# A minibinder against a But2 domain protein from Pleosporineae

A tryptophan at the head of a glycine- and proline-rich loop is the landmark of this site. The target is a Ubiquitin 3 binding protein But2 C-terminal domain-containing protein from Pleosporineae, and its partner is a 66-residue minibinder. The structures here are modeled, so every effect on binding is a prediction rather than a measurement.

Target sequence: MLFTTLTAASLLSLAAAAPTNLEARWPPLTNILKPTVISLFDGSNGAITYNVGTGSATKTNRGDITTLVTFKPDFDIPETTCRLRFFLDNADNAVVLGGSKQVNIFSSLKPAPEKDVPAWGPPGNQRDQDLGRFSLYKGGNGDVVYAPAIFPCPKKGASIGFEVVPTGETDEVKCNPALSGLYLTRGS

Starting binder: MKVYRADIPASEPEGEIEVDGKTLKVPSGKYDPDRSEVELEDGSKYVRAVIPIPFDNKYRVFLRKL

Backbone model:
Amino acid sequence: MLFTTLTAASLLSLAAAAPTNLEARWPPLTNILKPTVISLFDGSNGAITYNVGTGSATKTNRGDITTLVTFKPDFDIPETTCRLRFFLDNADNAVVLGGSKQVNIFSSLKPAPEKDVPAWGPPGNQRDQDLGRFSLYKGGNGDVVYAPAIFPCPKKGASIGFEVVPTGETDEVKCNPALSGLYLTRGS
Amino acid sequence: MKVYRADIPASEPEGEIEVDGKTLKVPSGKYDPDRSEVELEDGSKYVRAVIPIPFDNKYRVFLRKL
């Protein structure tokens, strides 16, 4: 058919002109807010490791490892509403997906700070409400099992926090926060 | 620093926790920053922290001795 060569060349041309995130269904980078910092919570003893380079939601027989996610915008967000999404980049070589490959997202009453403080357990994290669940795969936004509601975007300088919790009897989700993880879409 | 842990059904305002060979009652329920320090029935004092456990309808209570 006359479209095969031109269509392929046109699609490749468009893909080559755009960033490496061209899985065609990426939201524009200008419409998102990335985490300011991520930390790990150890459910076996309540310990927090602040400002880590690898996120984890890992089911263990002792108490699970979870990721604490902090958003603190450094600009006035023009959109009124925000929505949680979870993305795994094809280029993220730190991605591990095992077991259920699902994560539950909880709100936090006490967002983890940007750097180490003398805090232990939930005062530096306080898991609150179950907001939603995503089923994850590498190279895209996770499928919504049930959706977090939209909410007002955080104001400049205000911190909000969430926790990424493993789902099911077995689960292991790891990723590099520079490329992947929980993020906000601005404007829904 | 030694941390003690108990998983307590969410329906129970108290649970039991094993502390150095003793079984003591420990308060359960959501984290309350105004009551993060607790005294147990033997007079010993702790910092209390807590998280909900999804799908099991329970709280995980942590104690660190003062």

At the start, the binder's fifth and sixth strands lie against target F41, R127, W120 and the stretch from G43 to G46. The loop between those strands reaches target N104, F106 and R133. Each round makes substitutions in the template, meaning the best design so far.

## The hairpin and its connecting loop

Round 1 introduces K30N/F55V/R60E, and relative to the starting template, predicted binding deteriorates sharply. In the template, K30 pairs with target D128, F55 rests on target N104 and R133, and R60 hydrogen-bonds to the backbone of target G43. The variant cannot be placed reliably. Losing two positive charges and adding a negative one may be costly at a site bearing aspartates, but no substitution is isolated. The template stays.

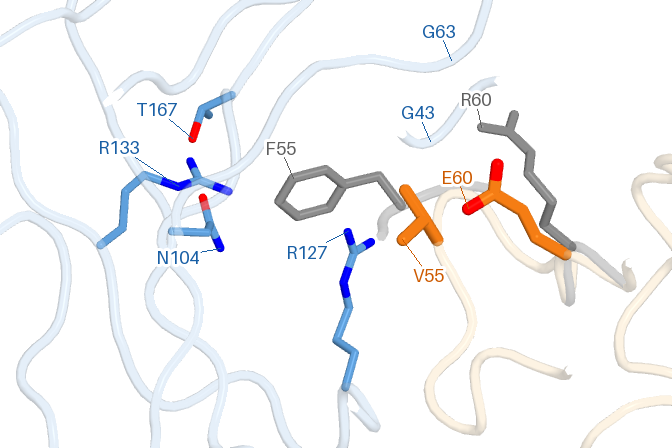
Binder R60E and F55V, with old side chains gray and new ones orange, near target G43, N104 and R133 in blue. Throughout, dashed lines are the polar contacts of just the one model drawn; the text goes by what most predictions agree on, which may be fewer bonds.

In round 2, M1Q/I53Y seems favorable to predicted binding. Neither residue at position 1 holds a contact with the target. On strand 5, I53 has no lasting contact either, but tyrosine lies against target D64 and hydrogen-bonds to it, which makes it the likelier contributor. Its ring supplies reach, and its hydroxyl suits a carboxylate.

Salt bridges also appear from binder R60 to target D64 and from binder D56 to target K59, and binder I51 meets target N125. In exchange, binder R5 loses its hydrogen bonds to the target backbone, and F55 leaves target R133. Both substitutions enter the template.

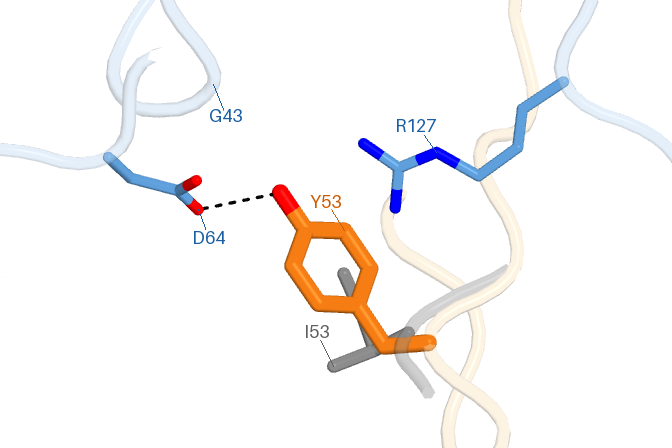
Binder I53Y with target G43, D64 and R127.

Round 3's D56G/F62R is expected to weaken binding greatly. Glycine removes the loop's salt bridge to target K59. On strand 6, F62 normally sits among target F41, S44, N45, G46 and P123, an uncharged surface that plausibly suits a phenyl ring better than arginine. The variant has no dependable bound structure to check this against, and it is dropped.

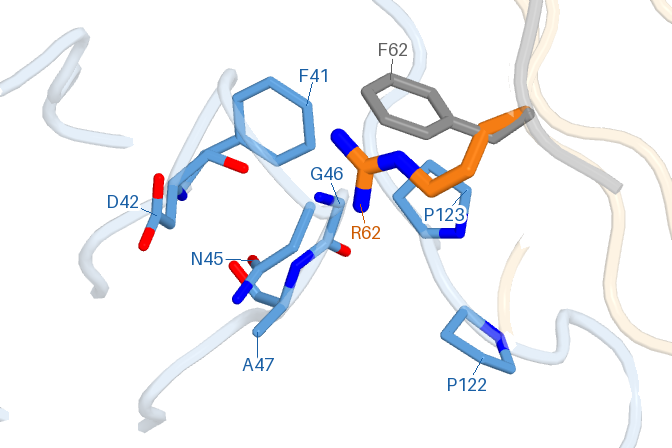
Binder F62R with target F41, N45, G46 and P123.

The computed verdict on Y31L/I51V/F55R, in round 4, is roughly steady binding. Leucine gives up Y31's contact with target Q126. Valine at 51 keeps target F41 and R127 while losing N125. Arginine at 55 trades contact with target N104 and F106 for a position near the like charge of target R133, and binder D56 loses its salt bridge. The contacts do not explain why all this costs so little. The template is unchanged.

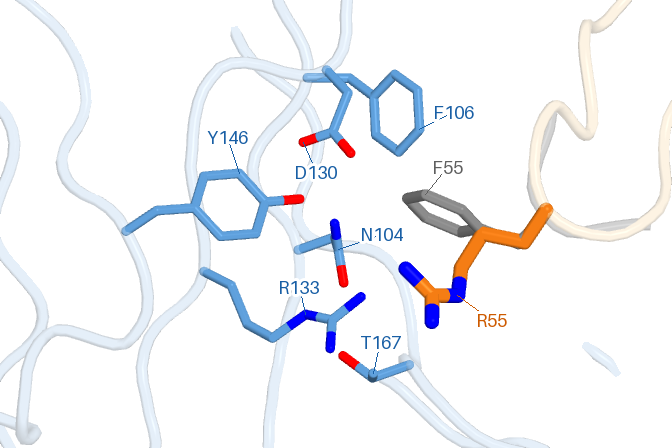
Binder F55R with target N104, F106, D130 and R133.

Modeled binding after A49N/P52A, in round 5, is much weaker. Both positions lie on strand 5, where A49 touches target P123 and P52 rests against target R127, hydrogen-bonding to it through the binder backbone. Alanine could make that same bond, so proline's shape and rigidity may be what matters, or asparagine may fit poorly against the target proline. The variant's placement is uncertain, and neither change is kept.

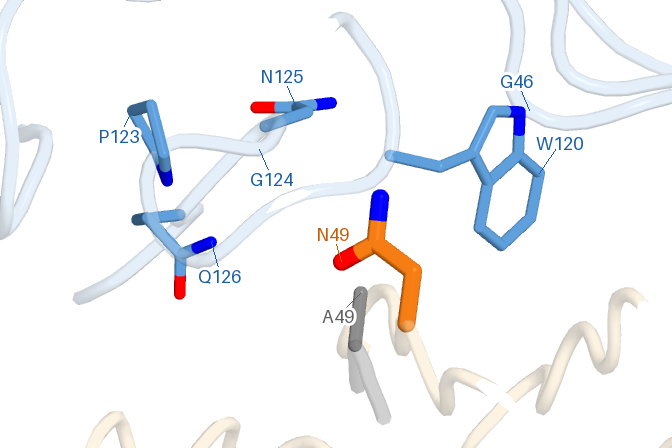
Binder A49N with target W120, P123 and N125.

Honestly, round 6's P33L/F55I/F62W mutant looks like a large step backward in the prediction. Binder P33 only grazes target L109 and Q126, whereas F55 and F62 both lie against the target. No convincing complex emerges, although all the replacements are hydrophobic. Tryptophan may be too bulky beside target F41 and G46, but the two loop substitutions could also be responsible. The template stands.

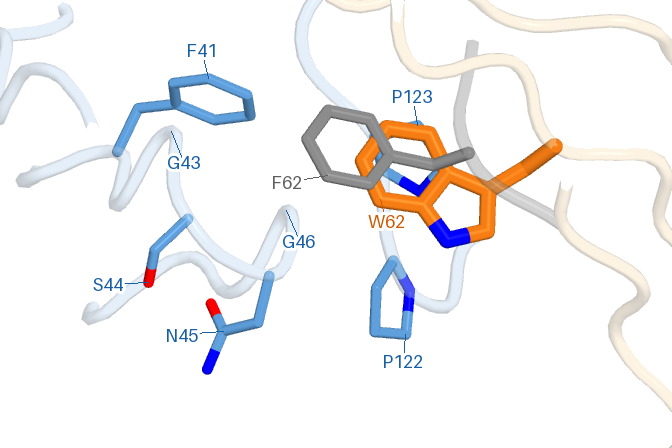
Binder F62W with target F41, N45, G46 and P123.

## The central strands and their surroundings

Round 7 brings Y53S/F55T, and predicted binding falls below that of the template. Neither small side chain keeps a steady hold: serine loses target D64, and threonine loses target N104 and F106. The salt bridges from binder D56 and R60 also disappear, though R60 gains a hydrogen bond to the backbone of target R62. Those bridges arrive with Y53 in round 2 and leave with it here, suggesting that tyrosine helps seat this edge. The pair is discarded.

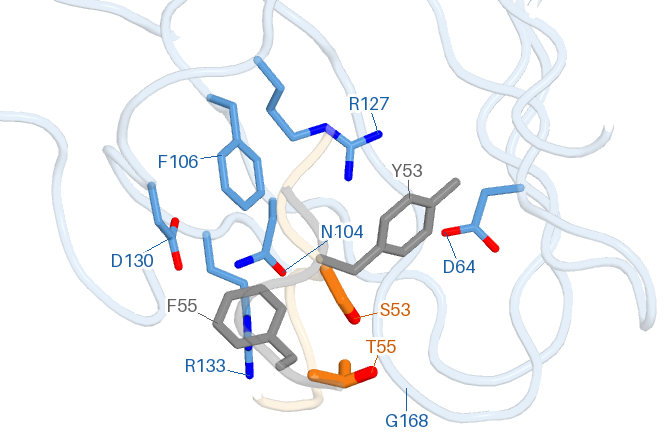
Binder Y53S and F55T with target D64, N104 and F106.

In round 8, S36L/I51D appears highly unfavorable to computed binding. S36, on strand 4, has no regular target partner, while I51 nestles against target F41, N125 and R127. Aspartate might seem a match for that arginine, but it would probably have to shed water beside a phenyl ring. That reading fits the earlier tolerance of valine, although the variant has no trustworthy bound model and S36L may contribute. Neither is retained.

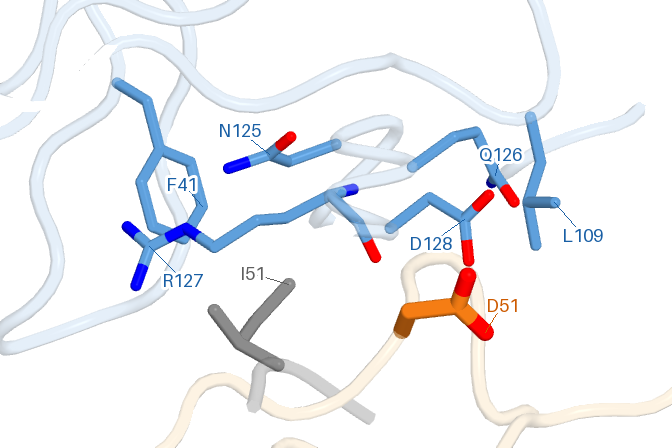
Binder I51D with target F41, N125, R127 and D128.

Round 9's V3T/Y31H is expected to leave binding about as it is. Both are loop positions. V3 touches target P122, whereas threonine only brushes target N45, and histidine loses Y31's contact with target Q126. Together with round 4, this suggests that the tyrosine's contact is dispensable. The template carries on without them.

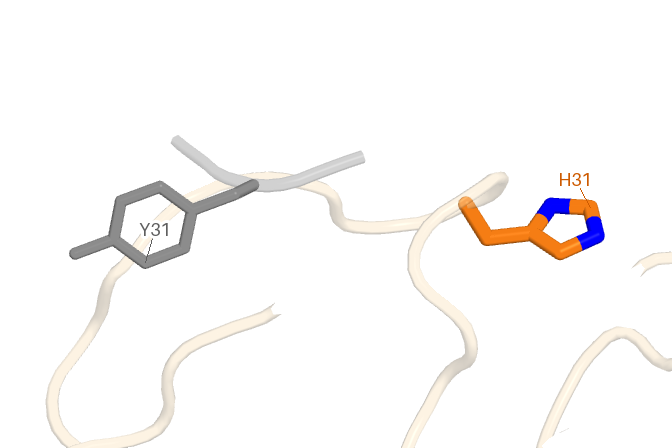
Binder Y31H, with no target residue near enough to draw.

For S36T/R60M/F62T, in round 10, the verdict is far worse predicted binding. Position 36 has no steady contact to lose, so strand 6 is the likelier source. Methionine cannot reproduce R60's side-chain hydrogen bond to target G43 or its salt bridge to target D64, and threonine offers much less surface than F62. The model finds no reliable arrangement, and the template stays.

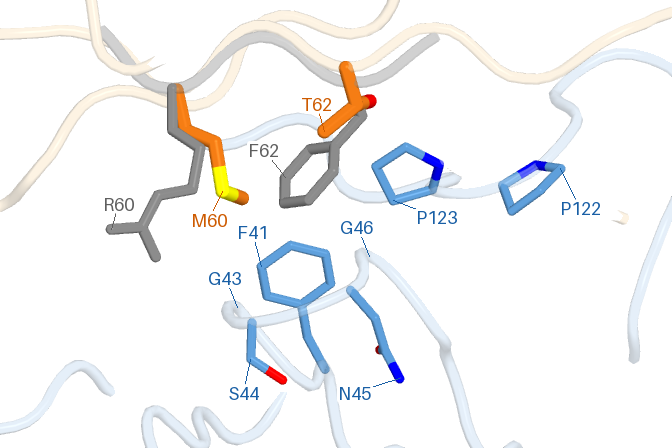
Binder R60M and F62T with target F41, G43, G46 and P123.

## Around the target's tryptophan loop

Predicted binding after Y31P/D32S/A49T, in round 11, is stronger. Proline gives up the contact with target Q126, position 32 remains without a partner, and threonine rests on target P123 as alanine does. The new contacts come from unchanged residues: binder R35 hydrogen-bonds to the backbone of target W120, and binder R5 settles against target S44. Perhaps P31 and S32 reshape the loop that presents R35, while threonine suits a strand. Their effects cannot be separated, and all three join the template.

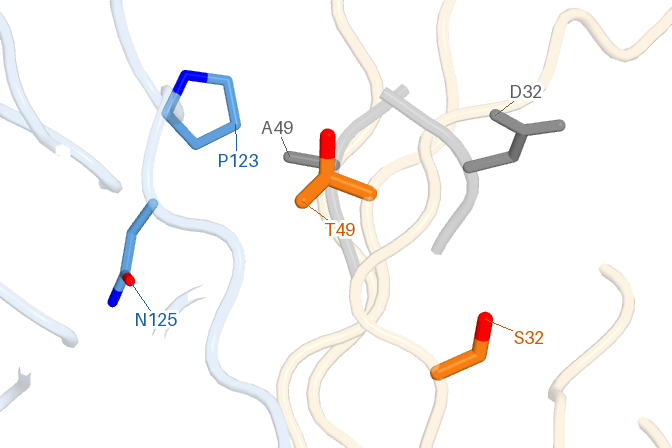
Binder A49T and D32S with target P123 and N125.

Frankly, round 12's P33Y/P52H/F55K mutant looks like a major setback for modeled binding. Histidine replaces the proline against target R127, lysine replaces the ring against target N104, F106 and T167, and tyrosine adds bulk at a glancing contact. No well-defined complex results. Since a positive charge at 55 is tolerated in round 4, suspicion falls more on the lost prolines. The variant is set aside.

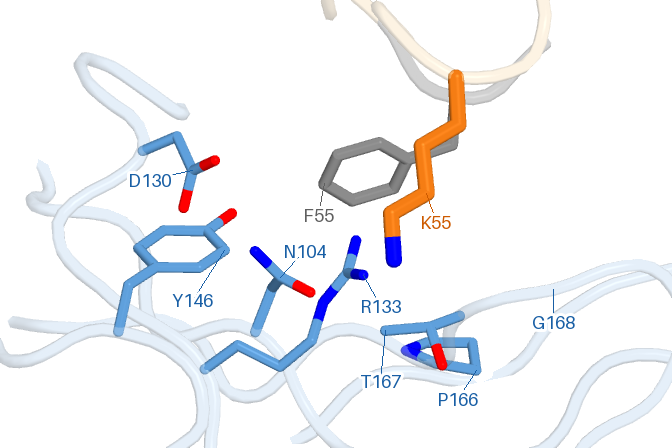
Binder F55K with target N104, R133 and T167.

Round 13 enters P33E/V47E, and relative to the template, computed binding deteriorates. Neither glutamate holds a target contact, and only P33's faint touch on target L109 and Q126 is lost directly. However, binder R35 also loses its hydrogen bond to target W120. A looser loop, or added negative charge drawing the arginine away, could account for that. Neither substitution is kept.

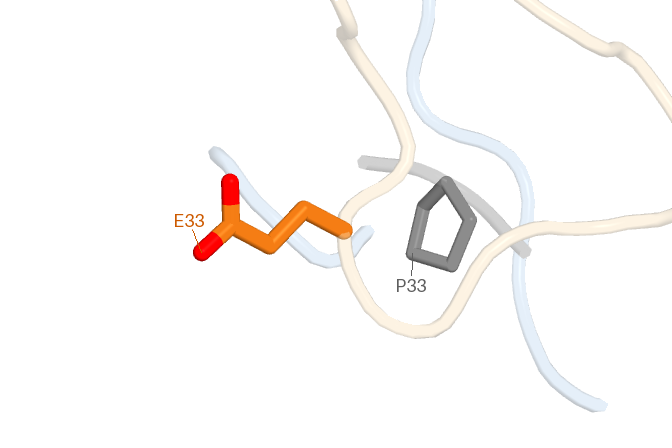
Binder P33E, with no target residue within drawing distance.

Round 14's R35G/F62M is expected to weaken binding severely. Glycine removes R35's hydrogen bonds to the backbone of target W120 and G121, along with its contact with target G124. Methionine still reaches target N45 and G46 but loses F41 and P123, suggesting that a flexible chain covers this patch less well than a ring. Either loss could drive the result, and the template stays.

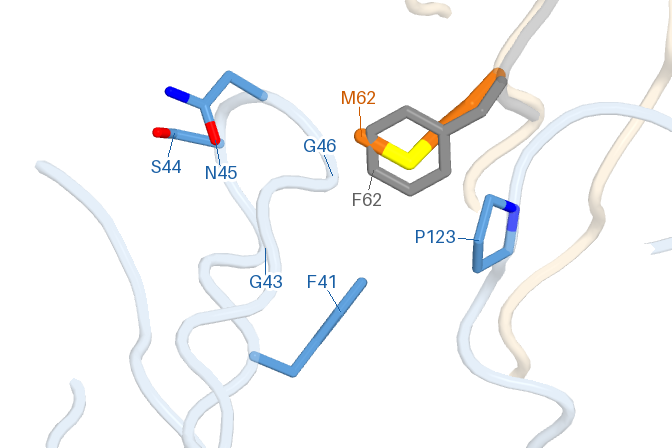
Binder F62M with target F41, N45, G46 and P123.

Computed binding after P33T/R35V/I51N, in round 15, is far weaker. Valine's side chain cannot donate R35's hydrogen bonds, threonine may loosen the same loop, and asparagine puts a polar group where I51 meets target N125 and R127. These remain inferences, since the variant cannot be positioned with confidence. It is not carried forward.

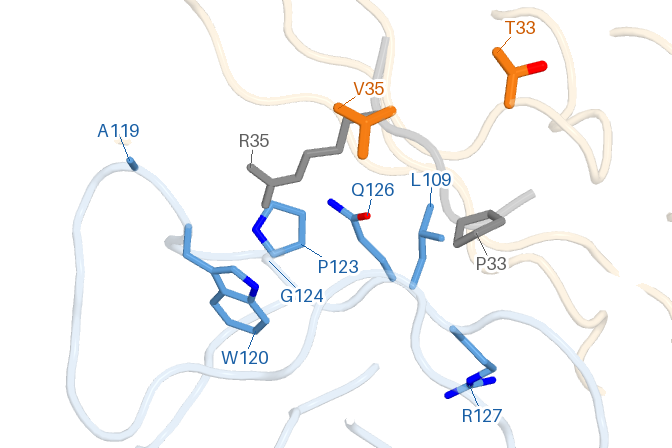
Binder R35V and P33T with target L109, W120, G124 and Q126.

## The whole interface

The best design is the round 11 template, carrying M1Q/Y31P/D32S/A49T/I53Y. Its predicted binding is far better than that of the starting binder, and its interface is modeled with confidence.

Final binder: QKVYRADIPASEPEGEIEVDGKTLKVPSGKPSPDRSEVELEDGSKYVRTVIPYPFDNKYRVFLRKL

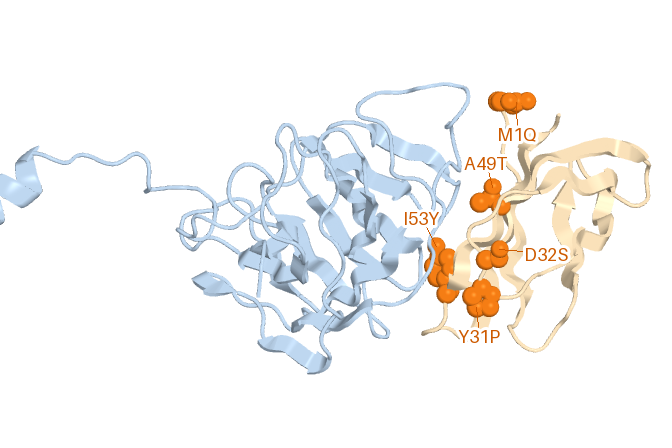
The final complex, with the target pale blue, the binder pale orange and side chains that differ from the start shown as orange spheres.

The predictions favor a hydrophobic center on the binder: an aliphatic residue at 51 and proline at 52 against target R127, and phenylalanine at 62 against target F41, G46 and P123. Around it they favor long polar side chains, with tyrosine at 53 and arginine at 60 engaging target D64, and arginine at 35 reaching the backbone of the target's tryptophan loop. Alanine or threonine suits position 49. Position 31 is permissive, and 55 can accept arginine in at least one combination, though the best design keeps phenylalanine.

Because every round combines substitutions, these preferences are inferred. On that evidence, the predictions argue against polar residues at binder position 51, replacing F62 or the prolines at 33 and 52, shortening Y53, and removing the arginines at 35 and 60.